Engineer: The target is a STAS domain-containing protein from Morganellaceae. Its site is mostly helical, with hydrophobic side chains and two arginines.

Target sequence: MSGQLSWAQNETTLVISGILDRDSILGFWEKRQSLLSHIESIDVSNLSHVDSTGLAMLVRLKGEYQSQQRPLKFVGISDNLNTLIELYGVKAFLIN

Starting minibinder, 93 residues: GIKILNISIGFFFHDGKYVGFVAFEVVGEDDPDDFDLILMFFDLKDDGTILSYRAYSDAVLDEVKKVLKKLFKKFKKSGAKSQYFSVDMSGNQ

Predicted structure:
Amino acid sequence: MSGQLSWAQNETTLVISGILDRDSILGFWEKRQSLLSHIESIDVSNLSHVDSTGLAMLVRLKGEYQSQQRPLKFVGISDNLNTLIELYGVKAFLIN
Amino acid sequence: GIKILNISIGFFFHDGKYVGFVAFEVVGEDDPDDFDLILMFFDLKDDGTILSYRAYSDAVLDEVKKVLKKLFKKFKKSGAKSQYFSVDMSGNQ
């Protein structure tokens, strides 16, 4: 079982890797303010699994950036993540 | 039970329909490590009434109904194609 979530900054991109779900999310969520202070895009291509809690986080991050008039891009969206995005109807919000 | 810490609501007009989503930040009443983010998506009438919804969990649906119509009115008054709201609930008790 690889339930661990990890992240690494490369310039203004934050690469998030592993499993993004209810059980793995809290460490990132609690630190998000400092982790994202200079980030313009989040690379999700290395996420092997995302559940509805994980998607909710991505939606919240986009919304928090929008409220500060900061753009945020998600890159590397897998077919599985796209299916979840379509199921919840948040594509126009997340991918604009 | 659960305790709602924050509610994030987005509205947009897309393909001739009003749509909304809500993302809740919640914890267990006695355990701050019992954390979740709950996403709900809504098809809406032009008055903000929920036509249908999709959610992994509907535990917070009643709280959504309380805030959705009020914020939808603000969205419509704004004239924008989309709008995002964030409401901190942690200090409201």
């Amino acid at each position: 079982m690889s339930g661990q979530l990890s992240w690494a900054q490369n310039e203004t991109t934050l690469v998030i890797s592993g499993i993004l779900d209810r059980d793995s999310i809290l460490g990132f969520w609690e630190k998000r303010q400092s982790l994202l202070s200079h980030i313009e895009s989040i690379d999700v291509s290395n996420l092997s699994h995302v559940d509805s809690t994980g998607l909710a986080m991505l939606v919240r991050l986009k919304g928090e950036y929008q409220s500060q008039q900061r753009p945020l891009k998600f890159v590397g969206i897998s077919d599985n993540l796209n299916t979840l995005i379509e199921l919840y109807g948040v594509k126009a919000f997340l991918i604009n | 039970g659960i305790k709602i810490l924050n509610i994030s609501i987005g509205f947009f007009f897309h393909d001739g329909k009003y749509v909304g989503f809500v993302a809740f930040e919640v914890v267990g009443e006695d355990d701050p490590d019992d954390f979740d983010l709950i996403l709900m998506f809504f098809d809406l009438k032009d008055d903000g009434t929920i036509l249908s919804y999709r959610a992994y969990s509907d535990a917070v649906l009643d709280e959504v109904k309380k805030v959705l119509k009020k914020l939808f009115k603000k969205f419509k008054k704004s004239g924008a194609k989309s709008q995002y709201f964030s409401v901190d609930m942690s200090g409201n008790q």

Analyst: All structures and outcomes here come from computation, not measurement. Each variant is compared with the baseline, the best design so far.

Engineer: If Y56P is made, does binding suffer?

Analyst: Yes, predicted binding suffers greatly. The binder's loop residue Tyr56 only grazes target Ser52 and Tyr88, yet with proline no reliable complex emerges. Proline's restricted backbone may distort the loop.

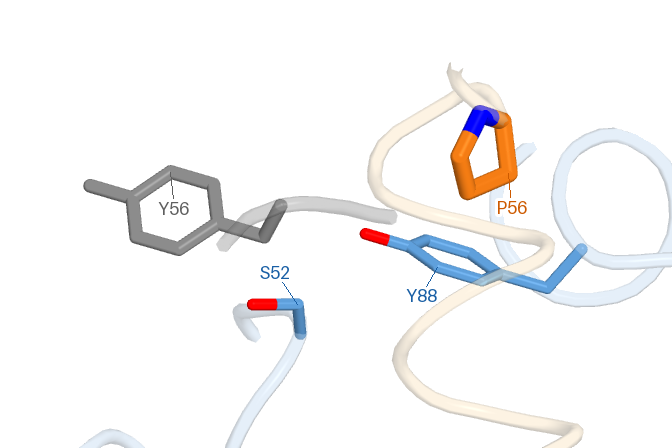
Y56P laid onto the earlier pose, with the old side chain gray, the new one orange, and target Ser52 and Tyr88 blue. Each close-up shows one of several predicted models, with close polar atoms joined by dashes; the discussion ignores those that don't recur across predictions.

Engineer: Weaker or stronger with F24V?

Analyst: Much stronger in the prediction, and this becomes the baseline. Neither residue at this strand 2 position keeps contact with the target, and binder Ser8 stops packing against target Arg60, so contacts don't explain the gain. Valine's preference for strands may help the fold.

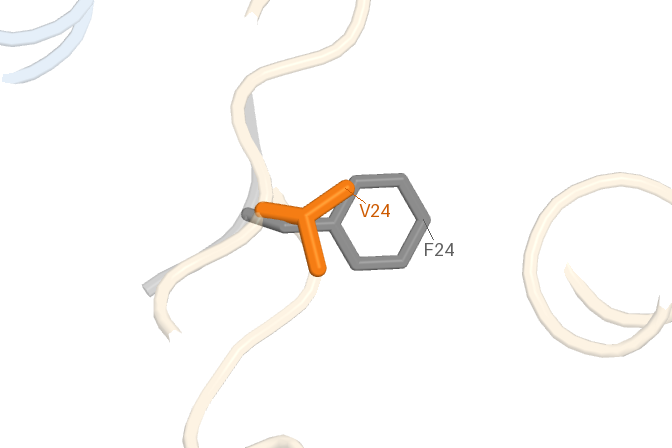
F24V, with no target residue close enough to draw.

Engineer: How does F21I stack up against the baseline?

Analyst: Ahead on predicted binding, so it is carried forward. On strand 2, Phe21 touches target Val59, Val90 and Phe93, while isoleucine keeps only Val90. Binder His14 and Leu39 gain packing against target Ala92 and Val59 respectively, though other contacts disappear. The smaller side chain may let the sheet settle differently.

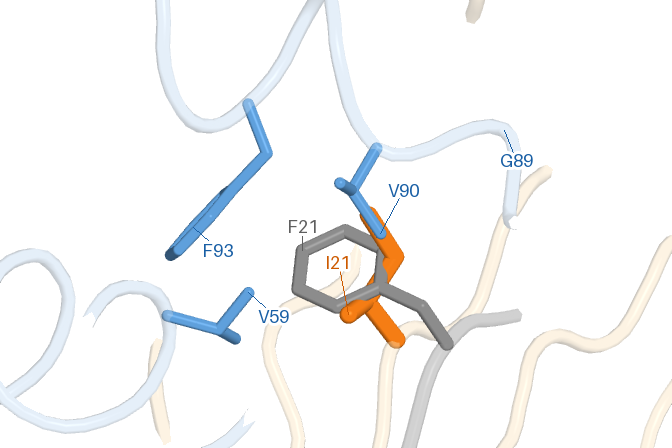
F21I beside target Val59, Gly89, Val90 and Phe93.

Engineer: Would K65L be a step backward?

Analyst: No, the prediction is more like standing still, and the baseline stays. Neither lysine nor leucine at this helix position has a lasting target contact.

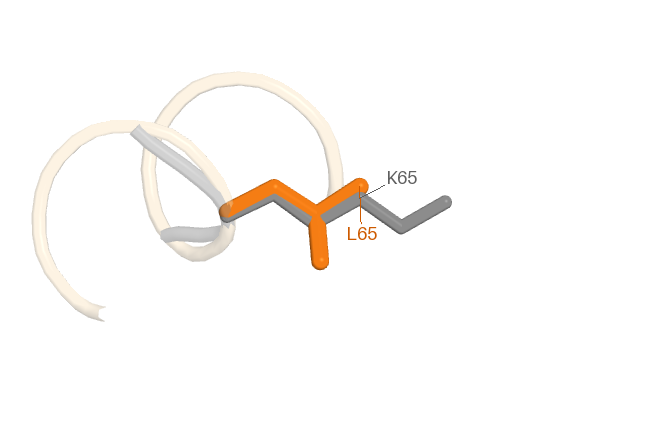
K65L, with no target residue within drawing range.

Engineer: Is binding lower or higher after N6S?

Analyst: Essentially the same, as modelled, so Asn6 stays. Both side chains hydrogen-bond from strand 1 to target Arg60, which may make them interchangeable. Added packing of binder Ser8 and Ala23 against that arginine brings no evident benefit.

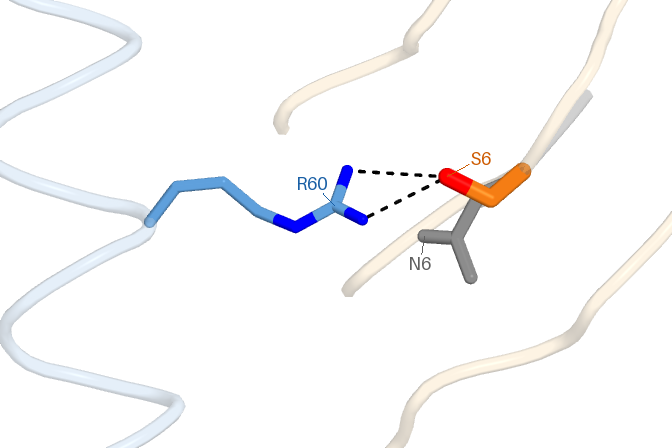
N6S beside target Arg60.

Engineer: Where does S8Q stand relative to the baseline?

Analyst: Far behind in the prediction. Ser8 on strand 1 hydrogen-bonds to target Arg60, whereas the glutamine variant cannot be placed with confidence. The longer side chain may not fit there.

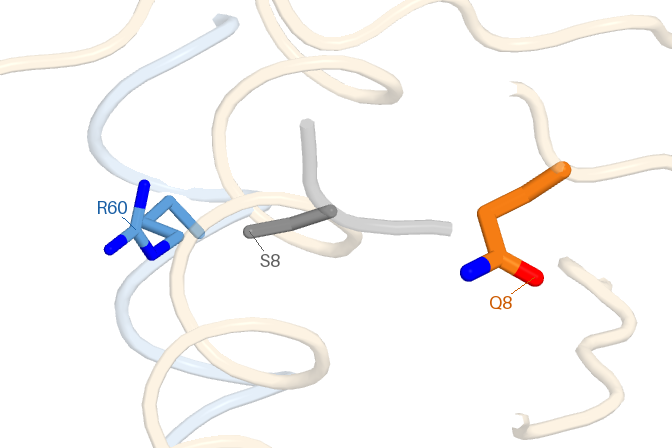
S8Q overlaid on the earlier pose, near target Arg60.

Engineer: Would binding suffer with A23M/D33I?

Analyst: Yes, it is predicted to suffer badly. Ala23 on strand 2 lightly touches target Ala56 and Arg60, while methionine presses against Val59 and Arg60. Binder loop position 33 loses its glancing contact with target Leu26, and binder Phe12 leaves target Ala92. Methionine may wedge the surfaces apart, but neither substitution is isolated.

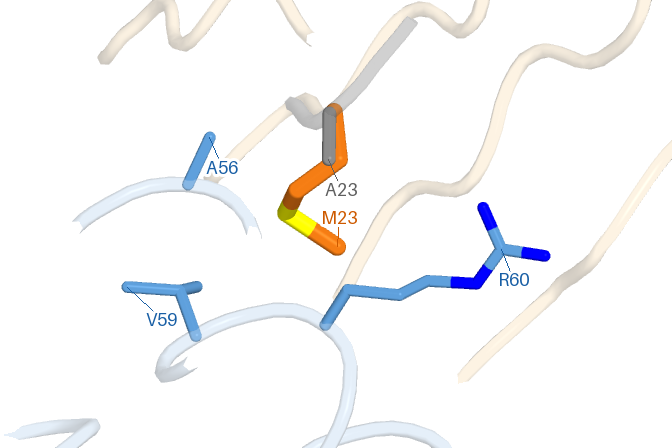
A23M beside target Ala56, Val59 and Arg60.

Engineer: Is the binder weaker or stronger with F35W?

Analyst: Weaker, by prediction. Either strand 3 residue rests against target Ile25, Leu26 and Trp29 and makes a backbone hydrogen bond to Arg22. However, binder Glu25 loses its hydrogen bond to target Trp29 and salt bridge to Arg60, and binder Ser8 loses its bond to that arginine. The larger ring seems to disturb this polar network.

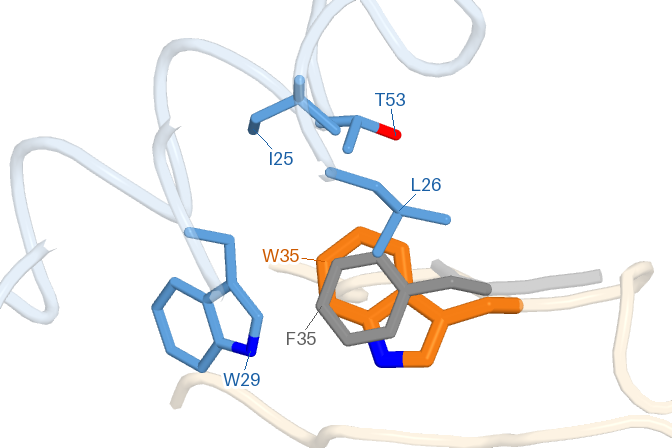
F35W among target Ile25, Leu26, Trp29 and Thr53.

Engineer: How does D34E/L39R compare with the baseline?

Analyst: Far behind on computed binding, with no dependable placement. In the baseline, loop residue Asp34 pairs with target Arg22, and Leu39 on strand 3 nestles among target Leu55, Ala56, Val59, Tyr88 and Val90. Burying a charge there is a plausible cause, although D34E could contribute.

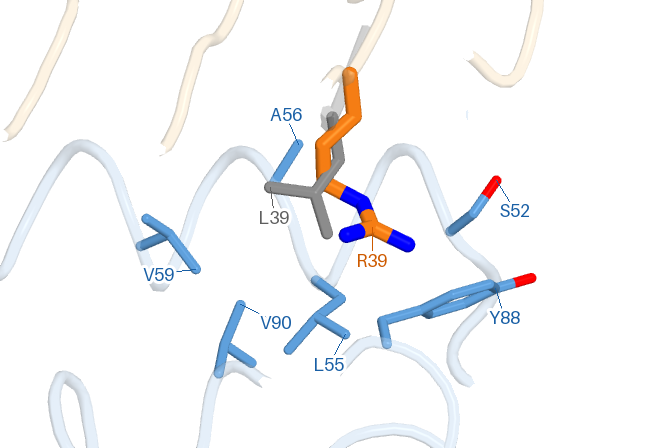
L39R among target Ser52, Leu55, Ala56, Val59, Tyr88 and Val90.

Engineer: Is D36I/F41H a step backward?

Analyst: No, predicted binding stands still, and the pair is not kept. On strand 3, Ile36 still touches target Arg22 but gives up aspartate's salt bridge to it and hydrogen bond to target Thr53. Binder His41 keeps phenylalanine's contact with target Gly89 and adds hydrogen bonds to the backbone there and at Tyr88. Gains and losses may cancel.

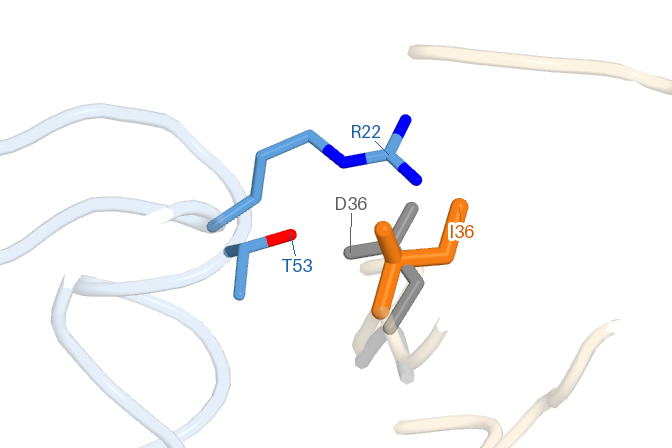
D36I beside target Arg22 and Thr53.

Engineer: Does L37K leave binding lower or higher?

Analyst: Far lower, as predicted. Leu37 on strand 3 lies against target Trp29, Ala56 and Met57, and lysine yields no trustworthy complex. This hydrophobic patch probably cannot compensate for stripping water from a charge.

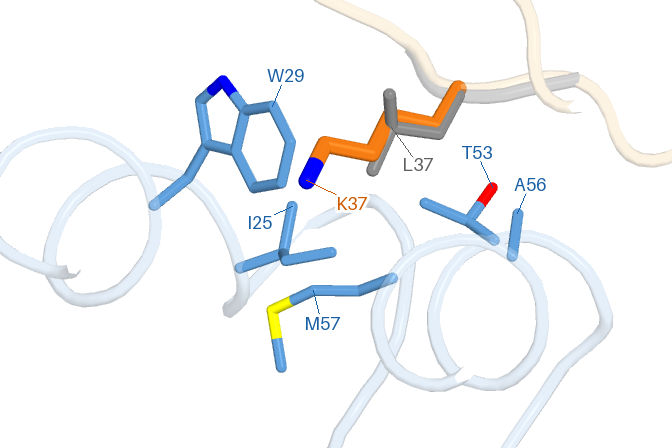
L37K laid onto the earlier pose, among target Ile25, Trp29, Thr53, Ala56 and Met57.

Engineer: Where does Y56E stand against the baseline?

Analyst: Level in the prediction, so Tyr56 stays. Tyrosine just brushes target Ser52, while glutamate packs against it and hydrogen-bonds to target Tyr88. This suggests that proline's problem is its backbone geometry more than the missing ring.

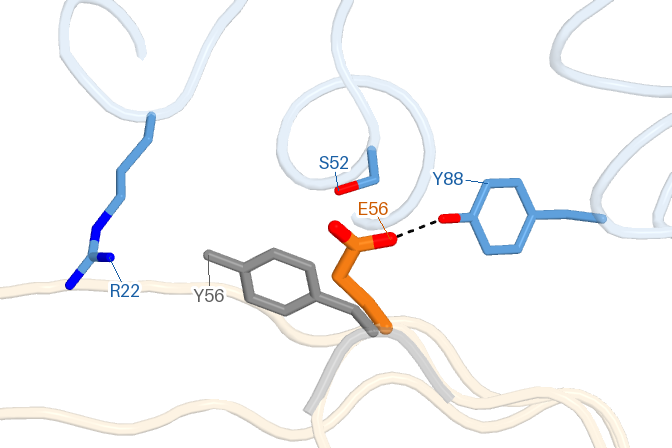
Y56E near target Arg22, Ser52 and Tyr88.

Engineer: If A23T/F41R is made, does binding suffer?

Analyst: No, it is predicted to improve, and the pair joins the baseline. Where alanine makes only light contact, Thr23 packs against target Ala56, Val59 and Arg60 and hydrogen-bonds to that arginine. Binder Arg41 retains the contact with target Gly89 and adds a hydrogen bond to its backbone, while binder Arg54 gains one to the backbone of target Glu86. Either substitution, or both, could be responsible.

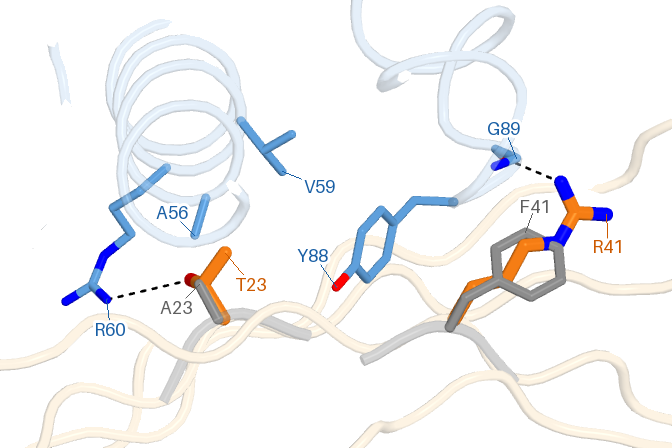
A23T/F41R with target Ala56, Val59, Arg60, Tyr88 and Gly89.

Engineer: Weaker or stronger with L37F?

Analyst: Neither, as modelled, so Leu37 remains. Phenylalanine keeps leucine's partners and also reaches target Ile25, Thr53 and Arg60. That arginine loses its hydrogen bond with binder Thr23 and its packing with binder Ser8, perhaps offsetting the broader contact.

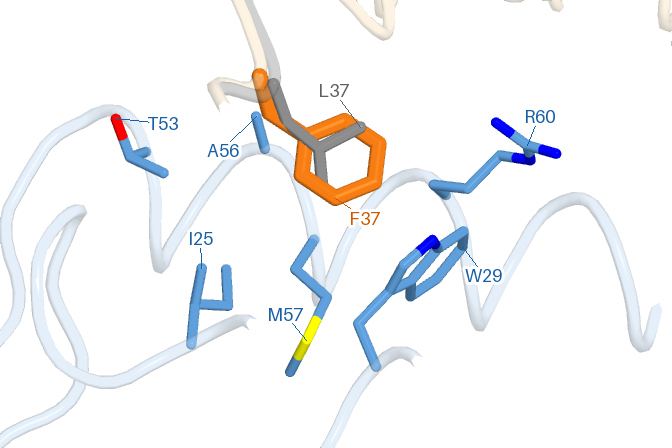
L37F among target Ile25, Trp29, Thr53, Ala56, Met57 and Arg60.

Engineer: How does S8N stack up?

Analyst: Roughly level on predicted binding, and it is not kept. Asparagine touches target Arg60 without serine's hydrogen bond, and binder Glu25 loses its salt bridge. The serine bond thus seems dispensable, and glutamine's difficulty may be its extra length, although the baselines differ.

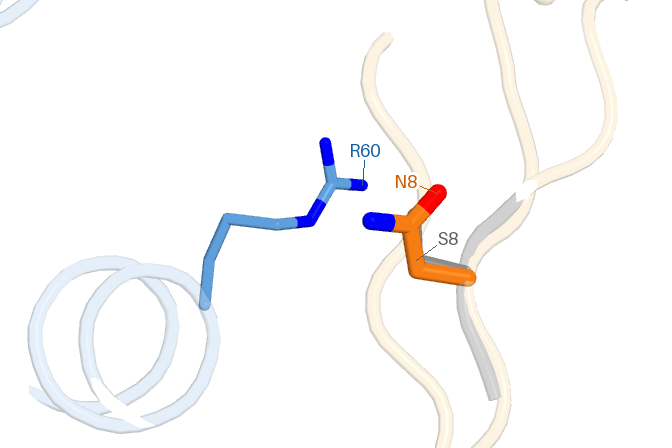
S8N beside target Arg60.

Engineer: Would N6D set the binder back?

Analyst: No, binding is expected to hold steady, and the baseline stays. A salt bridge to target Arg60 replaces the hydrogen bond. With binder Glu25 already paired there, another acid may add little.

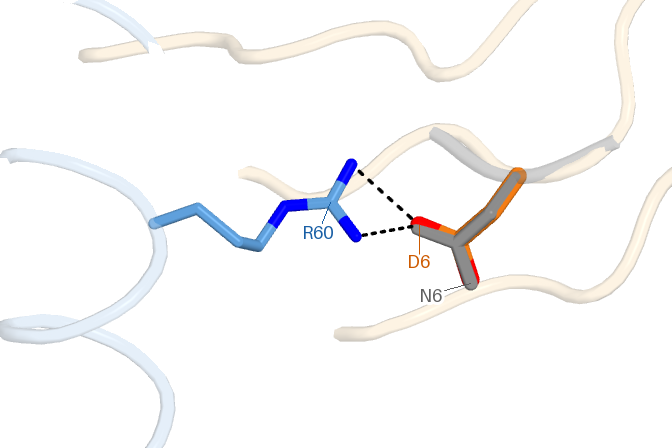
N6D beside target Arg60.

Engineer: Is binding lower or higher after E25D?

Analyst: Neither in the prediction, so Glu25 stays on strand 2. The shorter acid keeps the salt bridge to target Arg60 and packing against Trp29, which may suffice, but loses the hydrogen bond to that tryptophan. Binder Asn6 also loses its bond to target Arg60, and binder Leu37 its contact with target Ala56.

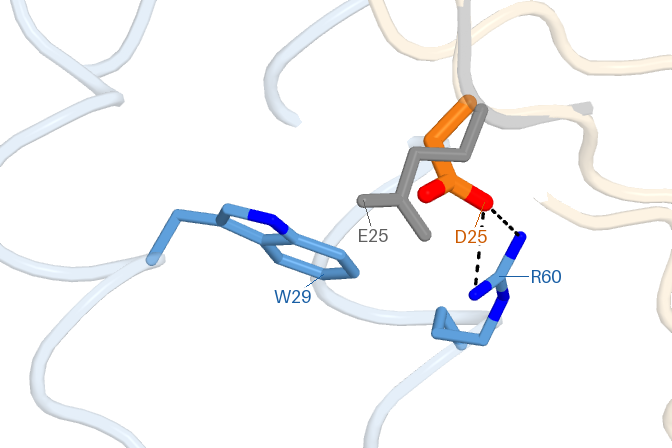
E25D beside target Trp29 and Arg60.

Engineer: Which design is best overall?

Analyst: The one carrying F21I/A23T/F24V/F41R, predicted to bind far better than the start, with a confidently modelled interface.

Its sequence: GIKILNISIGFFFHDGKYVGIVTVEVVGEDDPDDFDLILMRFDLKDDGTILSYRAYSDAVLDEVKKVLKKLFKKFKKSGAKSQYFSVDMSGNQ

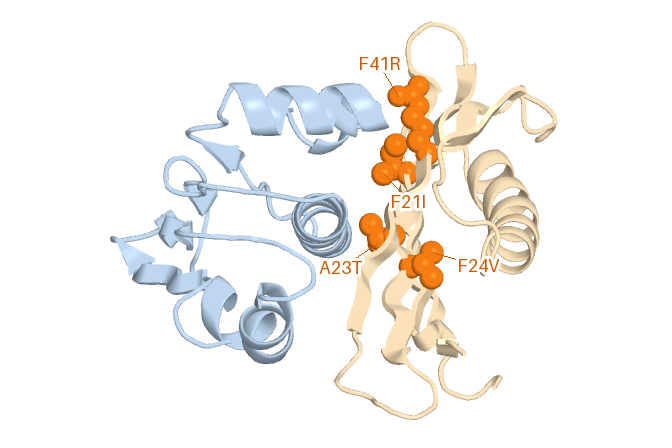
The final complex, with the target pale blue, the binder pale orange, and side chains that differ from the start as orange spheres.

Engineer: What does this target want from a binder?

Analyst: The predictions favor a sheet with a hydrophobic center. Binder Phe35 covers target Ile25, Leu26 and Trp29, and leucine or phenylalanine at 37 covers target Trp29, Ala56 and Met57. Binder Leu39 and Ile21 meet the patch around target Val90. Valine is favored over phenylalanine at binder position 24, despite having no steady target contact.

Around that center, they favor polar partners. Target Arg60 takes compact polar side chains at binder positions 6 and 8 and either acid at 25, while target Arg22 pairs with binder Asp34 and Asp36. Binder Thr23 and Arg41, favored as a pair, hydrogen-bond to target Arg60 and the Gly89 backbone.

In the binder, the predictions argue against proline at 56, glutamine at 8, tryptophan at 35 and lysine at 37. Methionine at 23 and arginine at 39 are also suspect, though each appears only alongside another substitution.